Mutational analysis of a minibinder against ribosomal protein bS6

The target was small ribosomal subunit protein bS6 from the Terrabacteria group.

Target sequence: MKKYEILYIMRPNIGDEEIKKNVETINKIFYNNENKIIQSKELGLKDLAYCIDKHYKGYYVSMFLNAMPQMIEEFNRVVKINEDIIRSIVIKEE

Starting binder sequence: NSAIEEEIRTAARDLRDLIILSAAQLNRVRKIVEAGGRDEEEIDIFEELLGMLERLFRLYRPYIPEALQREVERAIREGEAMLRLARQ

Structure prediction before any mutation:
Amino acid sequence: MKKYEILYIMRPNIGDEEIKKNVETINKIFYNNENKIIQSKELGLKDLAYCIDKHYKGYYVSMFLNAMPQMIEEFNRVVKINEDIIRSIVIKEE
Amino acid sequence: NSAIEEEIRTAARDLRDLIILSAAQLNRVRKIVEAGGRDEEEIDIFEELLGMLERLFRLYRPYIPEALQREVERAIREGEAMLRLARQ
């Protein structure tokens, strides 16, 4: 069990319902009694200082959580196959 | 070996992205402050991004190029100064 910080960015042209669906899908990765989401915060639509996958805006979501490392591997897998998520950053705390 | 090299490469990419993301948020906060306003949500977002930059940098500082080290240090220094101004 380790502490993680996650920032992920969704492409800007999806609707609110799809945003909520994606957020729920990501959060469900951590919905067991061995993991705990301390905070999941939708930061909203922001301008990007550079172009990511031909987008100049993105919808930011920040998470702070305690998780088993294997669940971070699952997060990375889910993010890789989700076309709506254009960037993710994971920071492991000591 | 290649797994460790990939981890370092990923960290360097993430650091560069966090520099850019935090700079964009710094500009948003700066404009609000310059207009005489205060937006705690935008300040908290900025502090969060800057914190991620600082923590990732602490983990990988000796393994990344010196030029990138200097860029991160500058971004942190500027970010901390803006946070102090925004919260006074």

All structures and binding outcomes were computed rather than measured, and experiments might show otherwise.

1. The first mutant changed isoleucine 20 to methionine in binder helix 1, where the isoleucine lay against target Ala49 and Tyr50. As modeled, the mutation appeared to leave binding about the same, and the starting design remained the template. Methionine kept the Ala49 contact but not Tyr50, and binder Asp14 lost its salt bridge to target Arg87, suggesting that neither lost interaction was essential.

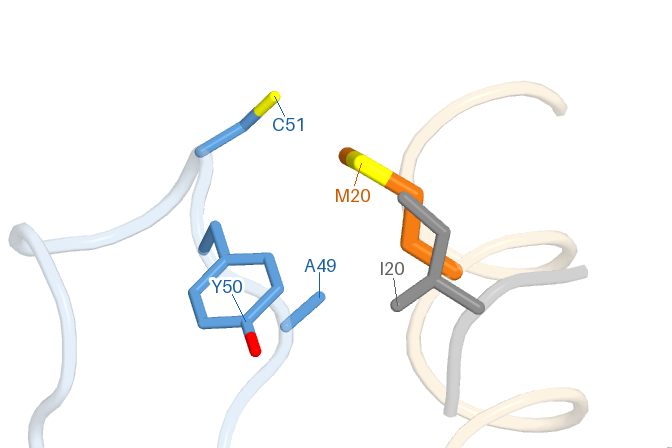
Isoleucine 20 to methionine, with the old side chain in gray, the new one in orange, and target Ala49, Tyr50 and Cys51 in blue. Only one of the repeated predictions is pictured each time, with dashes for its possible hydrogen bonds; the text counts only contacts that most of the models share.

2. Arginine 28 to alanine was combined with methionine 52 to isoleucine. The arginine sat near the like charge of target Lys46, while the methionine, in helix 2, rested on target Leu7 and Ile91. With these swaps, the design ended up a far weaker predicted binder. No reliable bound arrangement emerged; a shorter, branched residue at 52 may have fitted poorly, although the two effects were not separated.

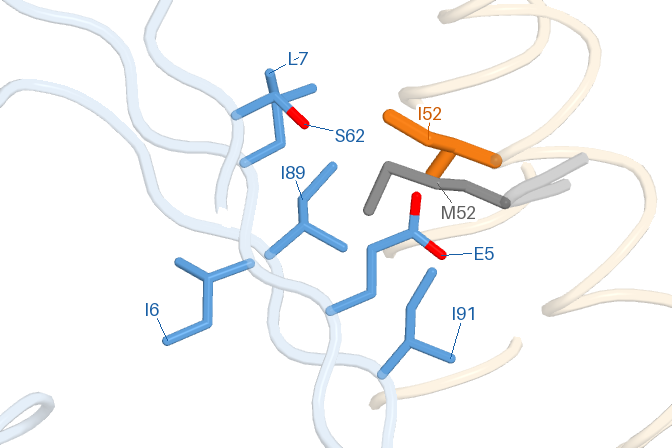
Methionine 52 to isoleucine, near target Glu5, Leu7 and Ile91.

3. This mutant carried aspartate 17 to glutamine and leucine 21 to tyrosine. The aspartate packed against and hydrogen-bonded to target Tyr50 and paired with Arg87; the leucine contacted target Ile9 and Tyr60. The binding prediction was a large loss. The binder could not be placed with confidence, perhaps because it had lost a complementary charge or brought a hydroxyl into a hydrophobic patch.

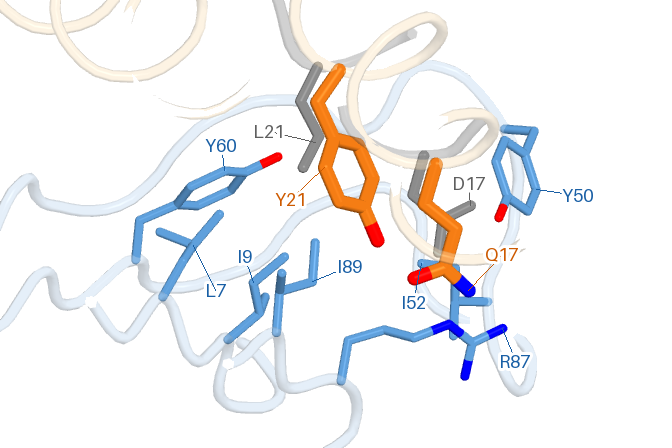
Leucine 21 to tyrosine and aspartate 17 to glutamine, with target Ile9, Tyr50, Tyr60 and Arg87.

4. Glutamate 42 to aspartate and methionine 52 to arginine altered, respectively, a salt bridge to target Lys46 and packing against target Leu7 and Ile91. In the model, the pair appeared to impair binding. The resulting geometry was uncertain. A charge on that nonpolar surface, or the shorter reach of aspartate, could have been responsible.

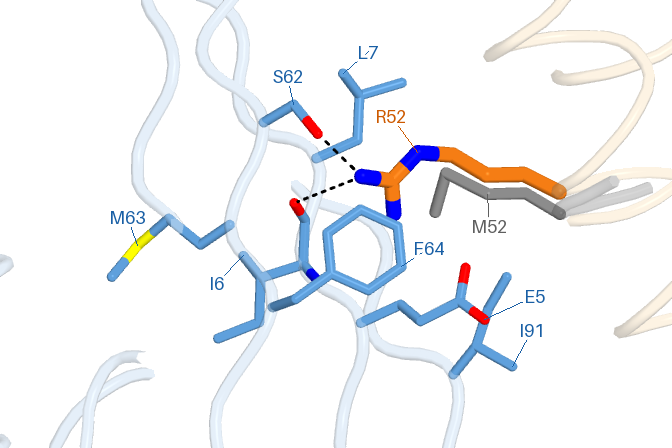
Methionine 52 to arginine, near target Glu5, Leu7, Phe64 and Ile91.

5. Leucine 49 to glycine removed a helix 2 side chain that only grazed target Leu7. With this single swap, the design became a far weaker predicted binder, and no dependable complex was obtained. So slight a contact did not explain the loss. Glycine may have destabilized the helix or left a cavity within the binder.

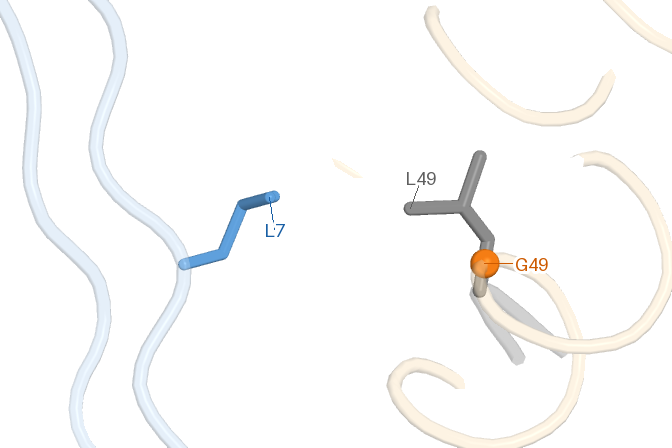
Leucine 49 to glycine, beside target Leu7.

6. Glutamate 48 to isoleucine replaced a helix 2 residue hydrogen-bonded to target Ser62. The computed result was a gain in binding, and the mutant became the template. Isoleucine settled against target Leu43, although binder Leu21 and Arg55 lost their packing on target Tyr60 and Glu5, respectively. A nonpolar side chain probably suited this strand surface better than a carboxylate, which is costly to strip of water.

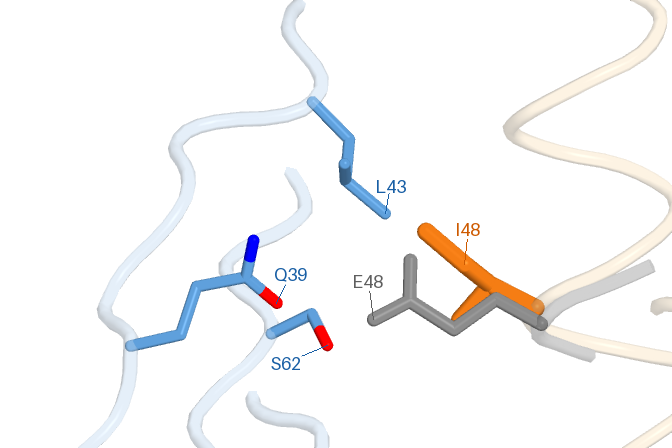
Glutamate 48 to isoleucine, with target Gln39, Leu43 and Ser62.

7. Aspartate 14 to leucine accompanied isoleucine 48 to valine. The aspartate paired with target Arg87 and touched Ile89, while the isoleucine met target Leu43. When modeled, the combination appeared to impair binding severely. Its contacts could not be assigned reliably, so the lost charge at 14 and the reduced bulk at 48 both remained possible causes.

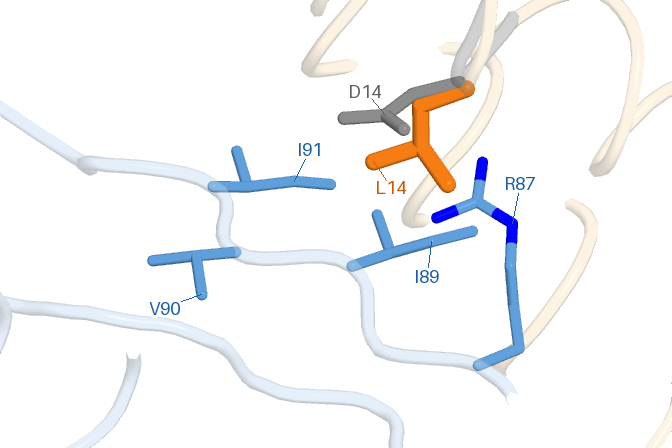
Aspartate 14 to leucine, overlaid on the earlier design's pose, with target Arg87, Ile89 and Ile91.

8. Arginine 13 to glutamate reversed a helix 1 charge that made only glancing contact with target Arg87. After the swap, the design was predicted to bind much like the template and was not retained. Glutamate was equally peripheral, probably too distant for useful pairing. Binder Leu21 regained its packing on target Tyr60, while binder Ala24 and Ile48 lost theirs on target Ala49 and Leu43, respectively.

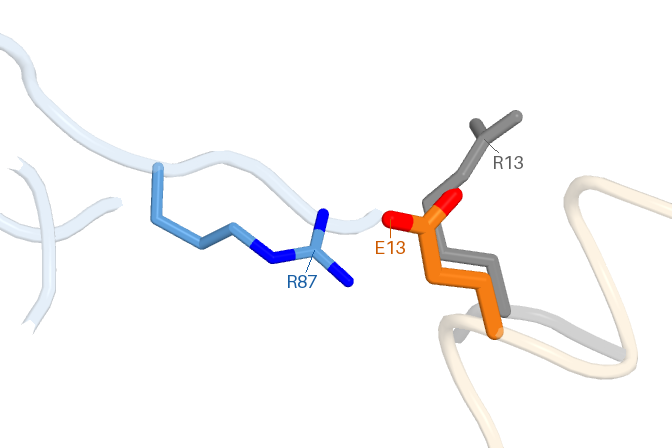
Arginine 13 to glutamate, beside target Arg87.

9. Aspartate 44 to glutamate lengthened a helix 2 side chain that scarcely reached target Lys41. The binding prediction was essentially no change, and the template stood. Glutamate did form a salt bridge with Lys41, but an exposed ion pair may barely repay the cost of ordering two flexible side chains.

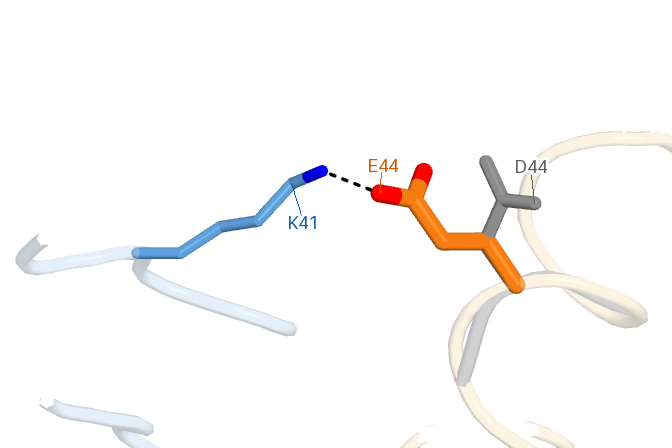
Aspartate 44 to glutamate, beside target Lys41.

10. Glutamate 41 to leucine and isoleucine 48 to phenylalanine changed residues that brushed and packed against target Leu43, respectively. The modeled pair appeared to weaken binding. Leucine only grazed target Lys41, and phenylalanine lay on target Ser62 instead of Leu43. Binder Leu21 and Arg55 recovered their packing on target Tyr60 and Glu5. The ring may have fitted less well than isoleucine, although its effect was not isolated.

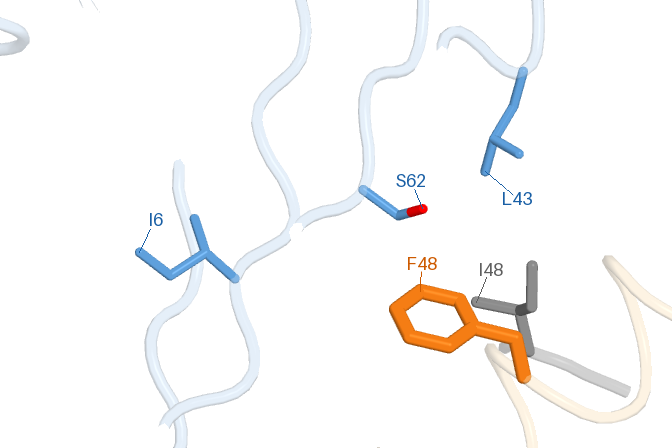
Isoleucine 48 to phenylalanine, with target Ile6, Leu43 and Ser62.

11. Aspartate 14 to tyrosine was paired with methionine 52 to asparagine. The aspartate engaged target Arg87 and Ile89, and the methionine covered target Glu5, Leu7 and Ile91. These swaps left a far weaker predicted binder, with no trustworthy placement. Every mutant replacing binder Met52 had fared worse, consistent with a need for a long nonpolar side chain, but each also carried a second mutation.

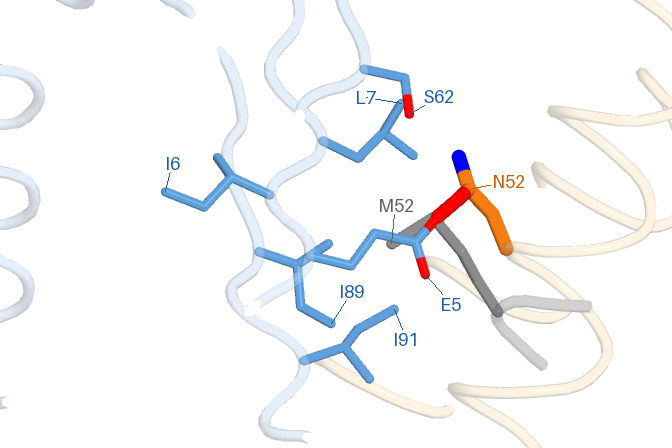
Methionine 52 to asparagine, near target Glu5, Leu7 and Ile91.

12. Isoleucine 20 to glycine came with leucine 21 to phenylalanine. The isoleucine rested on target Ala49 and Tyr50, whereas the leucine only skimmed target Leu7, Ile9, Leu48 and Tyr60. The prediction was a gain in binding, and both mutations entered the template. Phenylalanine packed against the residues leucine had skimmed and against target Ile52, while glycine hardly met Ala49. Binder Leu49 gained packing on target Leu7, although binder Asp14 lost its bridge to target Arg87 and binder Ala24 its packing on target Ala49. The ring probably filled the hydrophobic patch more completely, with glycine perhaps allowing a closer approach.

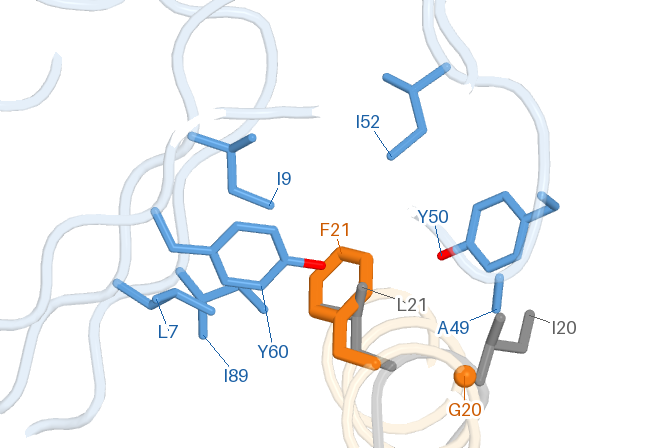
Leucine 21 to phenylalanine and isoleucine 20 to glycine, with target Leu7, Ile9, Ala49, Ile52 and Tyr60.

13. Aspartate 17 to glutamate and phenylalanine 21 to leucine altered the partner of target Tyr50 and Arg87 and the ring occupying the hydrophobic patch. As modeled, they appeared to impair binding greatly. Glutamate kept the Arg87 bridge and packed on target Arg87 and Ile89, but lost the Tyr50 hydrogen bond. Leucine retained only target Tyr60. Binder Leu49 lost its packing on target Leu7, while binder Asp14 regained its Arg87 bridge. An underfilled patch and the missing hydrogen bond were both plausible causes.

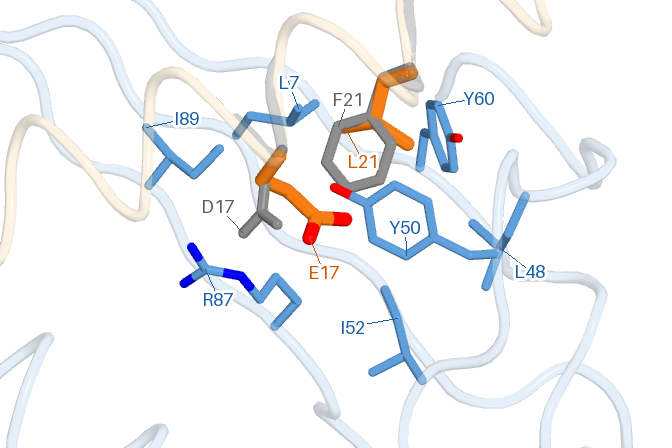
Phenylalanine 21 to leucine and aspartate 17 to glutamate, with target Leu7, Tyr50, Tyr60 and Arg87.

14. Glutamine 25 to tyrosine and arginine 28 to tryptophan changed helix 1 near target Lys46, which the glutamine lightly touched and the arginine faced with a like charge. With both swaps, predicted binding ended up far weaker. Tyrosine packed against and hydrogen-bonded to Lys46, tryptophan found no stable target contact, and binder Ile45 lost its packing on Lys46. These contacts did not readily explain so large a loss.

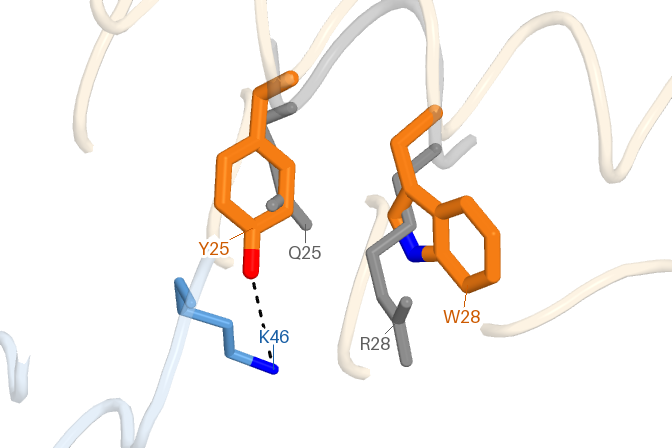
Glutamine 25 to tyrosine and arginine 28 to tryptophan, around target Lys46.

15. Glutamine 25 to glutamate and arginine 28 to valine changed the same neighbors of target Lys46. The computed outcome was a gain in binding, and this mutant became the template. Glutamate lay against Lys46 and formed a salt bridge with it, while valine made no persistent target contact. The lysine probably favored more negative surroundings without added bulk, since removing the arginine had not sufficed in the aromatic mutant.

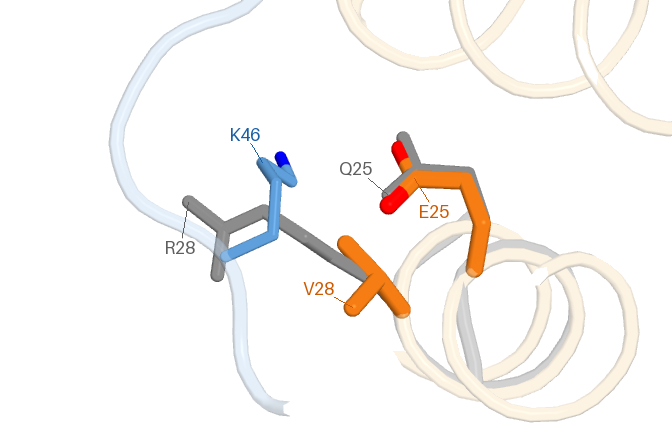
Glutamine 25 to glutamate and arginine 28 to valine, around target Lys46.

16. Glycine 20 to asparagine and alanine 24 to isoleucine enlarged residues facing a target loop, where both grazed Ala49 and the alanine also brushed neighboring Asp47. In the model, binding appeared largely unaffected, and the template was kept. Asparagine packed on target Ala49, and isoleucine on target Asp47, Leu48 and Ala49. Binder Asp17 gained packing on target Tyr50, but binder Leu49 lost it on target Tyr60, so gains at the loop may have been offset on the strands.

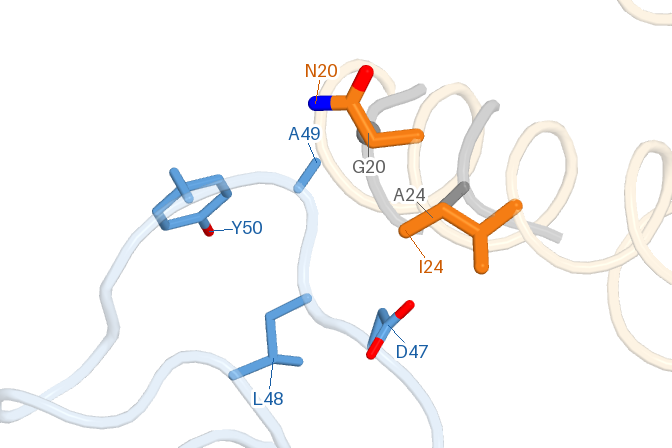
Alanine 24 to isoleucine and glycine 20 to asparagine, with target Asp47, Leu48, Ala49 and Tyr50.

17. Aspartate 17 to threonine was combined with isoleucine 45 to tyrosine. The aspartate bonded to target Tyr50 and Arg87, and the isoleucine rested on target Leu43. The swaps produced a far weaker predicted binder. Threonine hydrogen-bonded to Tyr50 and Arg87 and packed on target Arg87 and Ile89, but offered no charge. Tyrosine spread over target Leu43, Lys46 and Tyr60. Binder Glu25 lost its Lys46 bridge, and binder Leu49 its packing on target Leu7 and Tyr60. Lost charge pairing, crowding by the ring, or both may have outweighed the new contacts.

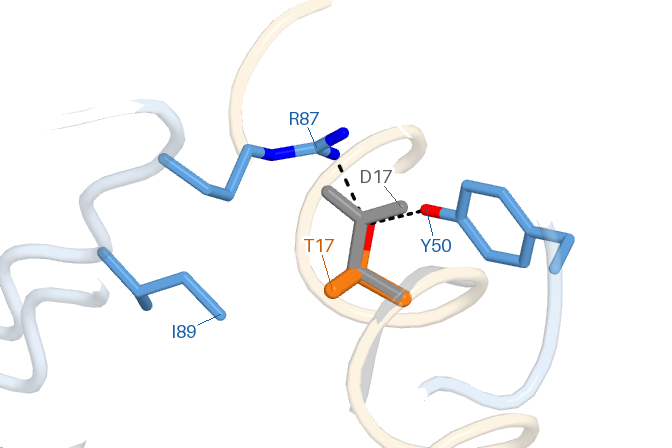
Aspartate 17 to threonine, with target Tyr50, Arg87 and Ile89.

18. Glutamate 25 to glutamine and arginine 55 to lysine changed the salt-bridge partners of target Lys46 and Glu5, respectively. The binding prediction was no appreciable change, so the template stood. Glutamine only brushed Lys46, while lysine bridged target Glu5 and Glu93. Either the new pairing compensated for the lost one, or binder Glu25 had mattered less than the replacement of Arg28.

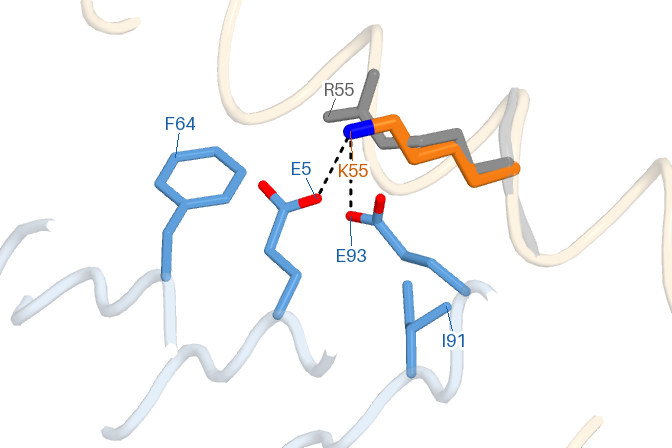
Arginine 55 to lysine, with target Glu5, Phe64, Ile91 and Glu93.

The best design was mutant 15, which had a confidently modeled interface and was predicted to bind far better than the start. It carried isoleucine 20 to glycine, leucine 21 to phenylalanine, glutamine 25 to glutamate, arginine 28 to valine and glutamate 48 to isoleucine.

Final binder sequence: NSAIEEEIRTAARDLRDLIGFSAAELNVVRKIVEAGGRDEEEIDIFEILLGMLERLFRLYRPYIPEALQREVERAIREGEAMLRLARQ

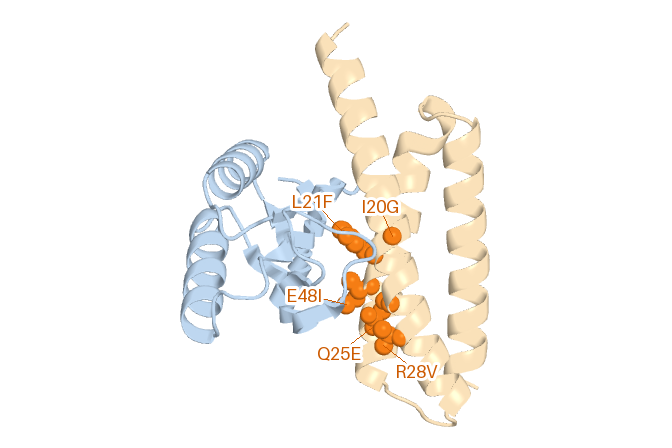
The final complex, with the target in pale blue, the binder in pale orange, and side chains differing from the start as orange spheres.

Overall, the predictions favored a hydrophobic center on the target's strands. Binder Phe21 covered target Leu7, Ile9, Ile52 and Tyr60; binder Leu49 met target Leu7 and Tyr60; and binder Met52 reached target Glu5, Leu7 and Ile91. Binder Leu18, Ile45 and Leu56 extended this surface to target Ile89, Leu43 and Ile91, respectively, and binder Asp14 also rested on Ile89. Isoleucine was preferred to glutamate at binder position 48, although it was not a principal final contact.

Around that center, the predictions favored complementary charges: binder Asp17 for target Arg87, with a hydrogen bond to Tyr50; acids at binder positions 42 and, less certainly, 25, with a small neutral residue at 28, near target Lys46; and a basic residue at binder position 55 for target Glu5. Binder positions 13, 20, 24 and 44 tolerated the changes tried. The predictions disfavored glycine at 49 and, on the evidence of paired mutations only, replacing Asp14, Asp17 or Met52, shrinking Phe21, or placing aromatic rings at 25, 28, 45 or 48.